Substitutions in a minibinder against a Flavobacterium DUF4440 protein

The target was the DUF4440 domain-containing protein from Flavobacterium sp. FPG59, or possibly one domain of it.

Target sequence: MIGFSANAQNTSYKINKQKKVEEEVLQANKNWIISFNSGNTIKVANGYTENAIMVAKPFGTFNGRVAIGEFWTKFIQSGATNLIYTDTKVKVINNKKAIVSSNWSMNVGKGIITNETWVKINGIWELEKDNFEVKEQFKSKN

Starting binder sequence: SEIEDLIRKIIKILEVILDELRAAIEEAEEKIEKAKKAKSKKGKKEAKAYAKIEKALSAAYTENFFLLVSLQKLLD

Here is the predicted structure of the unmutated complex.
């Protein structure tokens, strides 16, 4: 099969690059979740760009890596853990940007990720936007 | 124990408070959006007032949420 046109080769190249971005972002997302679940507050905060914005409904809006890191530290220290994403979707924007959405659950509740915007800076994927919503707080077990 | 039973009662109350706070925050957001659609001086003033209320409700939600999680952990 030697009949591939230059357009077919370019399309295959673009599809392979898009899959690579998706795989890299999913791995970065998984690493962030592992950091959260292990209580590594330094790695959790460093997963964000310096000027990242997090809209965390109903908790509020948090501007910058420092404020976001402080929120997650308090969240983890309160006992929140066992974060799991399900039905995760990745929209690749370009070689250095992707948007993730998902459902999430943890020991204390569940909700949705409406927009995680991942950007690649100096070879490293970081979050510049993290929008999520709590849909339910889990009721205590007797 | 008697203390554990009191903690369980407090947890039940907090669960209700959190649900009510989430509902109030959603209502405040709807009021802000509606006020902004008016595109008037009165609408801008009303949107700022509801945003202040929403911020206070979110702070209350956050405080009660961390208390709930801490009490649940105490029972484990």
């Amino acid at each position: 099969m030697i009949g591939f046109s230059a357009n077919a080769q370019n399309t295959s190249y673009k599809i392979n690059k898009q899959k690579k971005v998706e795989e890299e972002v999913l791995q970065a997302n998984k690493n962030w979740i592992i950091s959260f679940n292990s209580g590594n507050t330094i790695k959790v905060a460093n997963g964000y760009t310096e000027n990242a914005i997090m809209v965390a409904k109903p908790f509020g809006t948090f501007n910058g890596r420092v404020a976001i890191g402080e929120f997650w530290t308090k969240f983890i220290q309160s006992g929140a853990t066992n974060l799991i994403y399900t039905d995760t979707k990745v929209k690749v924007i370009n070689n250095k940007k992707a948007i993730v959405s998902s459902n999430w659950s943890m020991n204390v509740g569940k909700g949705i990720i409406t927009n995680e915007t991942w950007v690649k800076i100096n070879g490293i994927w970081e979050l510049e936007k993290d929008n999520f919503e709590v849909k339910e707080q889990f009721k205590s077990k007797n | 124990s008697e203390i554990e039973d009191l903690i369980r009662k407090i947890i039940k109350i907090l669960e209700v408070i959190l649900d009510e706070l989430r509902a109030a925050i959603e209502e405040a957001e709807e009021k802000i959006e509606k006020a902004k659609k008016a595109k008037s001086k009165k609408g801008k003033k009303e949107a700022k007032a509801y945003a202040k209320i929403e911020k206070a409700l979110s702070a209350a939600y956050t405080e009660n949420f961390f208390l709930l999680v801490s009490l649940q952990k105490l029972l484990d």

All structures and effects on binding described here were computed, not measured.

Predicted binding was examined for the p.Tyr61Ile variant, and the result was a loss relative to the starting design, which remained the running best. In binder helix 2, Tyr61 had rested on target Pro58, Phe59 and Gln137 and hydrogen-bonded to the glutamine. Isoleucine kept only the first two partners, and binder Leu18 and Asp19 also lost hold of Gln137. The smaller, branched side chain probably covered this surface less well than the ring.

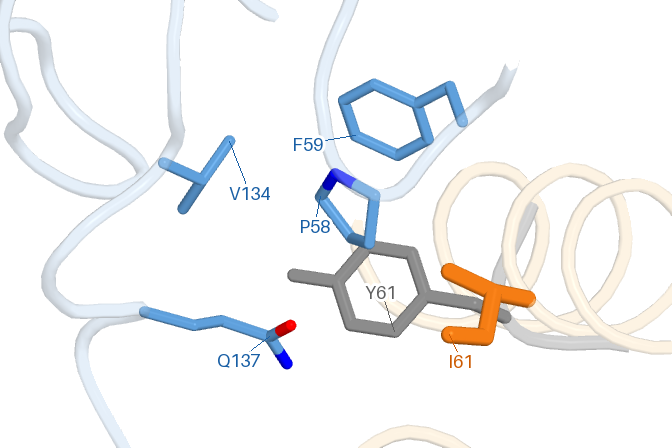
The binder's p.Tyr61Ile substitution, with the old side chain gray, the new one orange, and target Pro58, Phe59 and Gln137 blue. The close-ups each come from a single predicted structure, whose polar contacts are dashed; a bond that most other predictions lack is treated as absent in the text.

With p.Glu15Tyr and p.Tyr61Arg, modelled target engagement was greatly reduced relative to the running best. Glu15, in binder helix 1, had lain against target Lys139 and hydrogen-bonded to Ser140, while binder Tyr61 had covered a largely nonpolar patch. The variant could not be placed reliably on the target, so its contacts were unknown and neither substitution could be singled out.

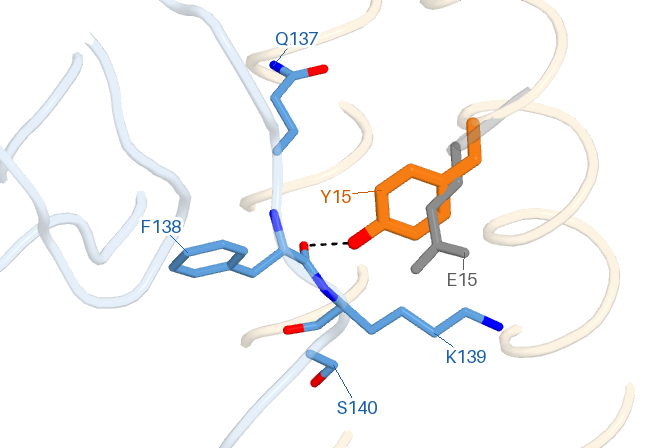
Binder p.Glu15Tyr beside target Gln137, Phe138, Lys139 and Ser140.

Binding was evaluated for p.Phe66Tyr with p.Lys73Glu, which together hurt it in the prediction. On binder helix 2, Tyr66 met target Lys74, Phe75 and Ser78 just as phenylalanine had, and either residue at position 73 only grazed target Ser78 and Gly79. Binder Glu29 stopped packing against target Lys57, but the contacts offered no clear explanation.

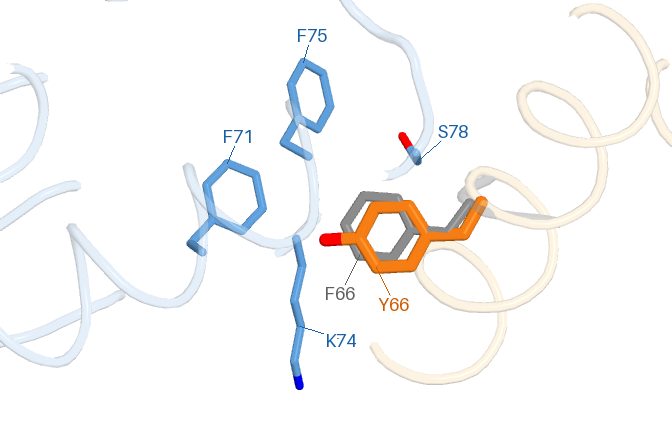
Binder p.Phe66Tyr with target Phe71, Lys74, Phe75 and Ser78.

The p.Val69Asn substitution, compared with the running best, produced tighter predicted binding. Valine in binder helix 2 had touched target Ser78, Gly79 and Val108. Asparagine stayed against Ser78 and Val108 and added a hydrogen bond to Ser78, suggesting that a small amide suited this polar end of the target helix. Binder Thr62 also gained a hydrogen bond to the target's Phe59 backbone, and binder Phe66 reached target Phe71, although binder Ile25 and Glu29 drew back from target Pro58 and Lys57. Asn69 was carried forward.

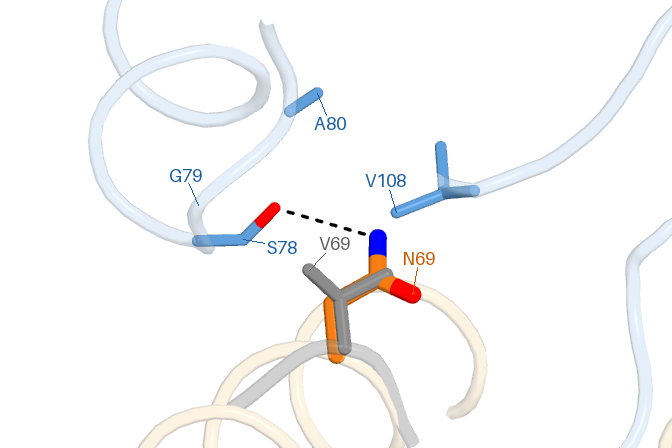
Binder p.Val69Asn near target Ser78, Gly79 and Val108.

For the variant with p.Glu29Phe and p.Ala56Pro, the computed result was parity with the running best. Glu29 in binder helix 1 had only brushed target Lys57, whereas phenylalanine lay across target Val55, Lys57 and Gly60. Binder position 56 had no lasting target contact in either form. Proline tends to disrupt helices and may have offset the added packing, but the two effects were not separated. Neither substitution was kept.

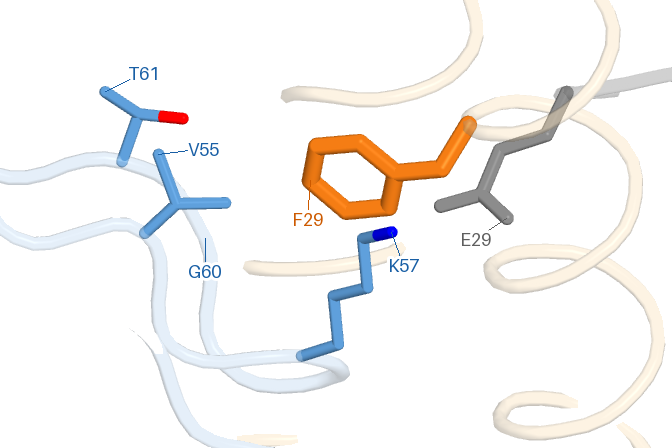
Binder p.Glu29Phe with target Val55, Lys57 and Gly60.

Predicted engagement after p.Glu33Asp was comparable to that of the running best. Neither acid at this position in binder helix 1 held a steady contact with the target, so shortening the side chain presumably had little to disturb. Glu33 stayed.

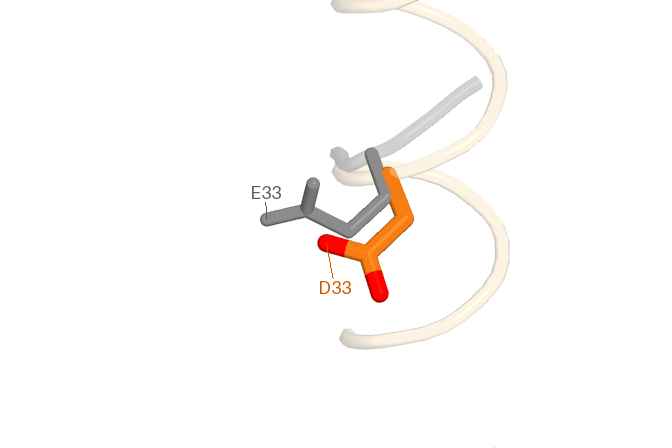
Binder p.Glu33Asp, with no target residue near enough to draw.

Binding was modelled for p.Arg22Lys, which neither helped nor hurt. Arg22 in binder helix 1 had hydrogen-bonded to the backbone of target Lys135 and to Gln137, against which it also packed. Lysine gave up Gln137 but bonded to the backbone of target Val134 and Lys135, apparently an even exchange. Arginine was retained.

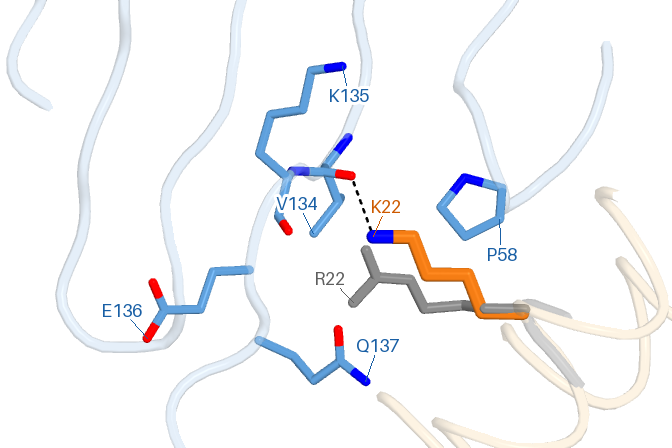
Binder p.Arg22Lys beside target Val134, Lys135 and Gln137.

The p.Arg22Asn substitution produced predicted binding equivalent to the running best. The short amide lost the arginine's hydrogen bonds and only skimmed target Pro58, while binder Thr62 picked up a contact with target Phe71. Those hydrogen bonds therefore seemed to contribute little overall. The variant was not adopted.

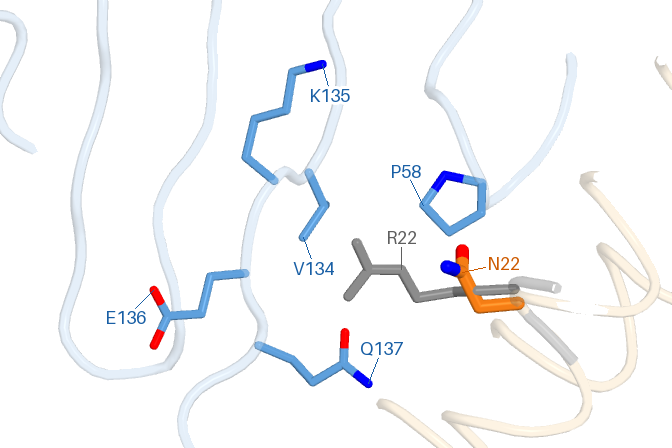
Binder p.Arg22Asn with target Pro58, Lys135 and Gln137.

Binding was examined for p.Glu26Asp with p.Leu68Lys, and the predicted result was a gain over the running best. Neither original residue had engaged the target consistently. Asp26 in binder helix 1 now formed a salt bridge with target Lys57, and Lys68 in helix 2 donated hydrogen bonds to target Gln137 and the Phe138 backbone. Binder Arg22 left target Lys135 and Gln137 to pair with Glu133, coming near the like charge of Lys57, and binder Tyr61 lost its hydrogen bond to Gln137. The new polar contacts plausibly outweighed those lost, though the credit belonged to the pair. Both were carried forward.

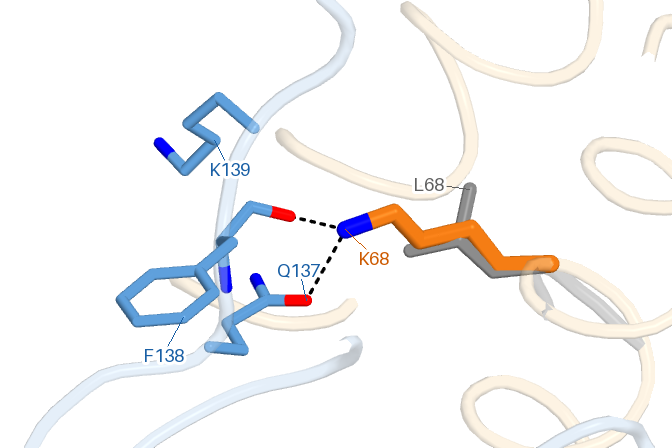
Binder p.Leu68Lys next to target Gln137, Phe138 and Lys139.

After p.Phe65Thr and p.Phe66Asp, computed engagement fell far below that of the running best. In binder helix 2, Phe65 had nestled against target Phe59, Phe75 and Val108, and its neighbour Phe66 against target Phe71, Lys74, Phe75 and Ser78. No dependable binding arrangement emerged for the variant. Replacing both rings with small polar side chains, one of them charged, probably removed the hydrophobic centre of the interface.

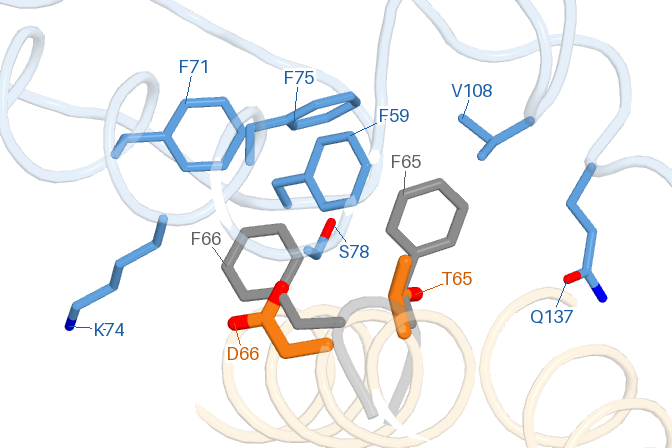
Binder p.Phe65Thr and p.Phe66Asp laid onto the earlier design's pose, with target Phe59, Phe71, Phe75 and Val108.

Binding was evaluated for p.Glu15Met with p.Asn69Glu, which were predicted to weaken it. Binder Met15 still lay against target Lys139 but lacked glutamate's hydrogen bonds to Ser140. Binder Glu69 touched target Ser78 without the asparagine's hydrogen bond and no longer met Val108. Binder Phe65 and Phe66 also lost some packing. Either site could have accounted for the decline, and the running best stood.

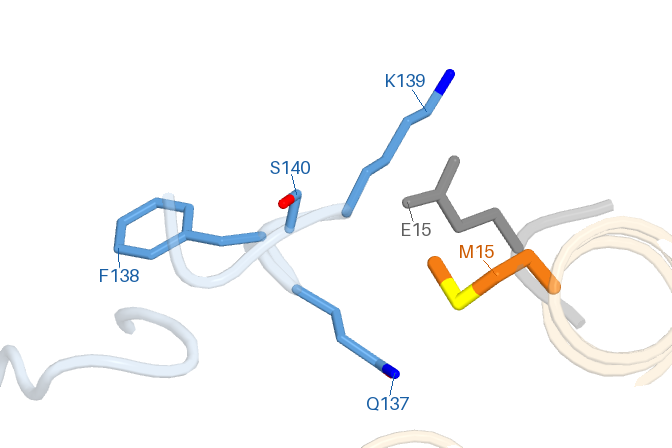
Binder p.Glu15Met near target Lys139 and Ser140.

The p.Glu2Leu substitution gave modelled binding equivalent to the running best. This position at the start of binder helix 1 had no persistent target contact as either glutamate or leucine, which likely explained the indifference. Glu2 was left in place.

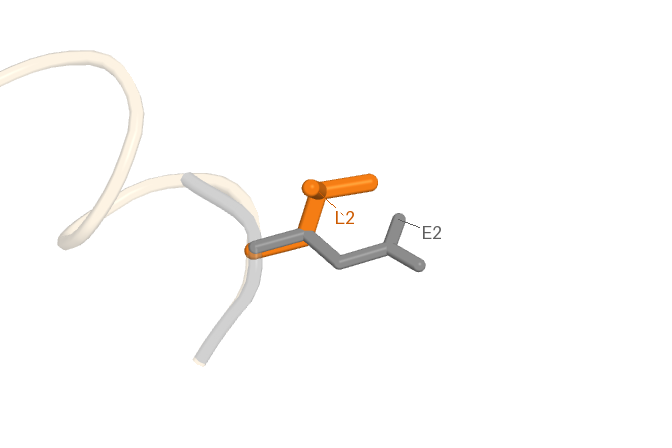
Binder p.Glu2Leu, with no target residue within drawing range.

For p.Glu15His combined with p.Arg22Asn, the predicted result was a loss relative to the running best. Binder His15 stayed against target Lys139 and hydrogen-bonded to Gln137, but the bonds to Ser140 disappeared. Binder Asn22 gave up the salt bridge to target Glu133 and a hydrogen bond to the Val134 backbone. The earlier tolerance of Asn22 pointed toward position 15 as the cause, but only tentatively, because Arg22 had since changed partners.

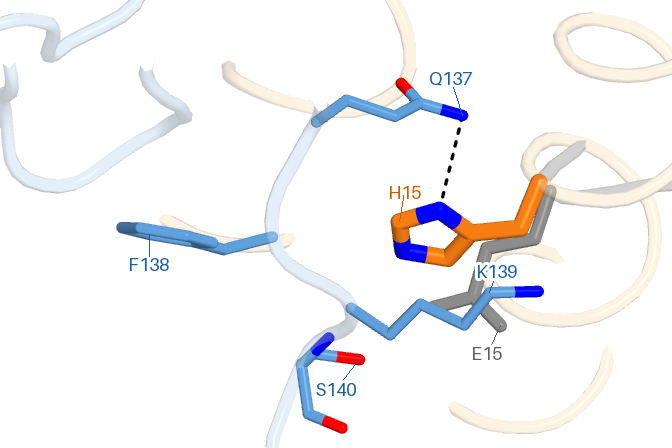
Binder p.Glu15His with target Gln137, Lys139 and Ser140.

With p.Lys68Asn, computed engagement was comparable to that of the running best. The shorter side chain lost the hydrogen bonds to target Gln137 and Phe138, and binder Arg22 lost its salt bridge to target Glu133. Binder Tyr61 regained its bond to Gln137, perhaps compensating. Lys68 was retained, although it appeared dispensable.

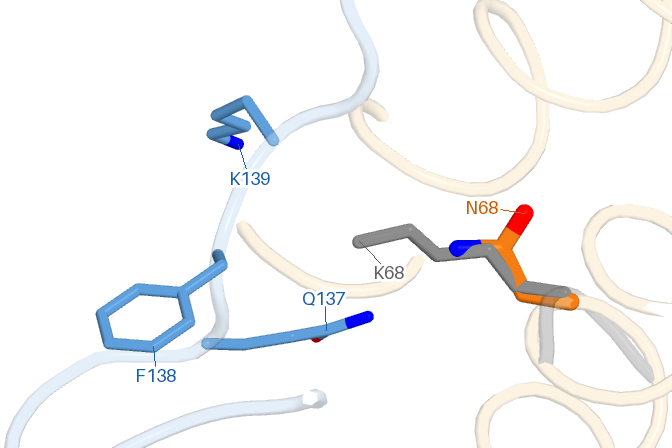
Binder p.Lys68Asn beside target Gln137, Phe138 and Lys139.

Binding was modelled for p.Lys12Phe with p.Leu18Tyr, which together hurt it. In binder helix 1, Lys12 had made glancing contact with target Ser140 and Asn142, and phenylalanine found no steady partner. Binder Tyr18 kept leucine's contact with target Gln137, bonded to its backbone and reached Lys139. However, binder Arg22 and Asp26 lost their salt bridges, so the bulkier ring may have shifted the helix. Neither substitution was kept.

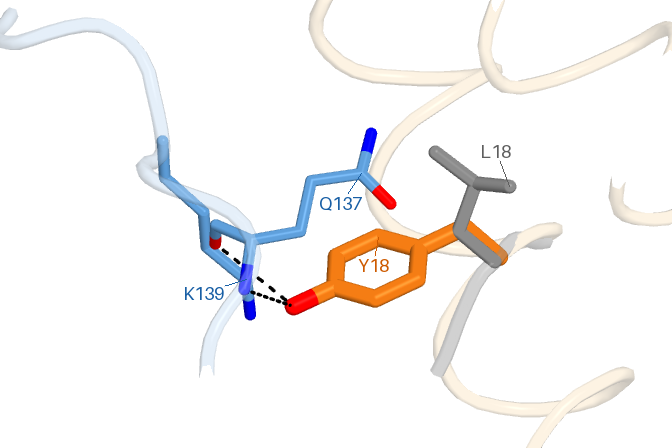
Binder p.Leu18Tyr with target Gln137 and Lys139.

Compared with the running best, p.Tyr61Leu and p.Thr62Val produced looser predicted binding. Binder Leu61 still touched target Pro58 and Phe59. Binder Val62 packed against target Phe59 and Phe71 but had no hydroxyl to bond to the Phe59 backbone. Binder Asp26 and Glu29 also lost contacts with target Lys57. The missing ring, the missing hydroxyl or both could have been responsible.

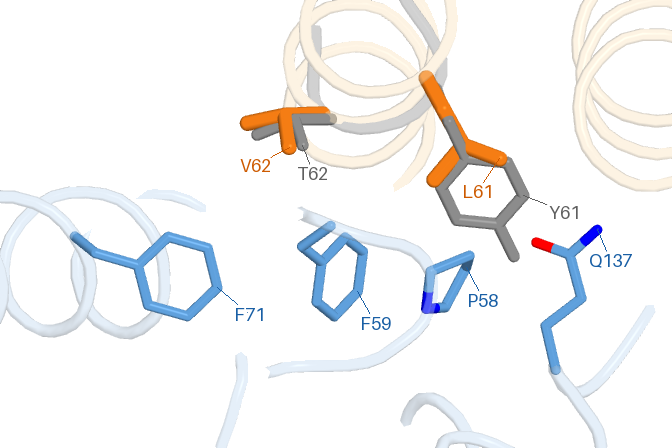
Binder p.Tyr61Leu and p.Thr62Val with target Pro58, Phe59 and Phe71.

Predicted binding was examined for p.Asp19Leu with p.Tyr61Lys, and the result was a large loss relative to the running best. Asp19 in binder helix 1 had made a hydrogen bond to target Gln137 and a salt bridge to Lys139, neither of which leucine could supply. Binder Lys61 touched target Pro58 and bonded to Gln137 but left Phe59, and binder Leu18, Asp26 and Glu29 lost contacts too. The pair probably mismatched both surfaces, putting a hydrocarbon by polar partners and a charge by nonpolar ones.

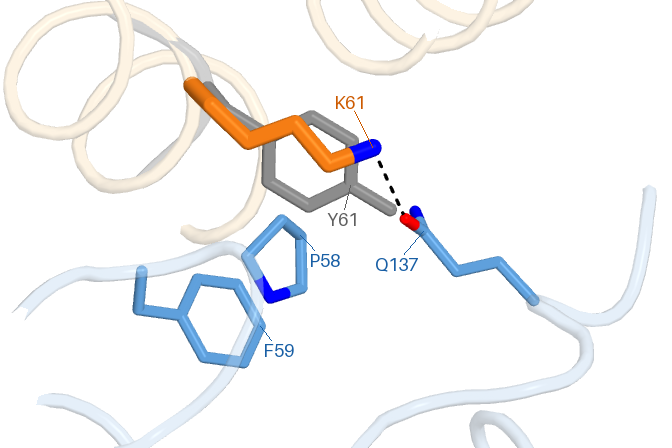
Binder p.Tyr61Lys near target Pro58, Phe59 and Gln137.

Modelled engagement with p.Leu18Ile was comparable to that of the running best. Both isomers in binder helix 1 rested on target Gln137, consistent with their similar size and chemistry. The salt bridge from binder Asp26 to target Lys57 disappeared without evident cost. Leu18 stayed.

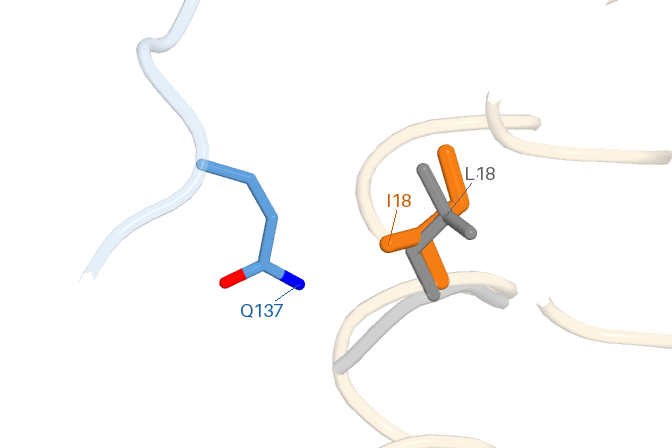
Binder p.Leu18Ile beside target Gln137.

The best design overall carried p.Glu26Asp, p.Leu68Lys and p.Val69Asn. It was predicted to bind far better than the starting design, with a confidently modelled interface.

Final binder sequence: SEIEDLIRKIIKILEVILDELRAAIDEAEEKIEKAKKAKSKKGKKEAKAYAKIEKALSAAYTENFFLKNSLQKLLD

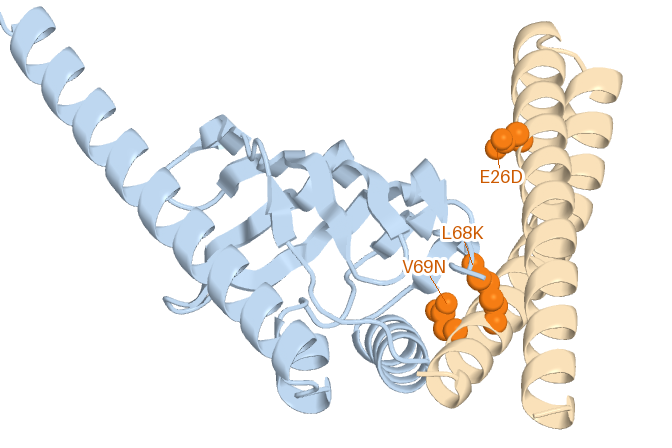
The whole final complex, with the target pale blue, the binder pale orange and the side chains that differ from the start as orange spheres.

Taken together, the predictions favored an aromatic centre on binder helix 2, with Tyr61 over target Pro58 and Phe59, and binder Phe65 and Phe66 against the target patch of Phe59, Phe71, Phe75 and Val108. Every variant lacking Tyr61 fared worse, though only isoleucine was tested alone. Beside this centre, they favored small, neutral hydrogen-bonding residues: binder Asn69 facing target Ser78, the only substitution to give a gain by itself, and, less certainly, binder Thr62 facing the target's Phe59 backbone.

Around the rim, the predictions favored acids at binder positions 15 and 19, facing target Gln137, Lys139 and Ser140, although that evidence came from paired substitutions. Binder Asp26 and Lys68 helped together, yet the contacts of either could be lost without a clear penalty. Binder positions 2, 22 and 33 tolerated the single substitutions tried, and position 18 accepted leucine or isoleucine. The changes to avoid most were those found in the largest predicted losses: a positive charge at position 61 combined with removal of a rim acid, and small polar residues in place of both central phenylalanines.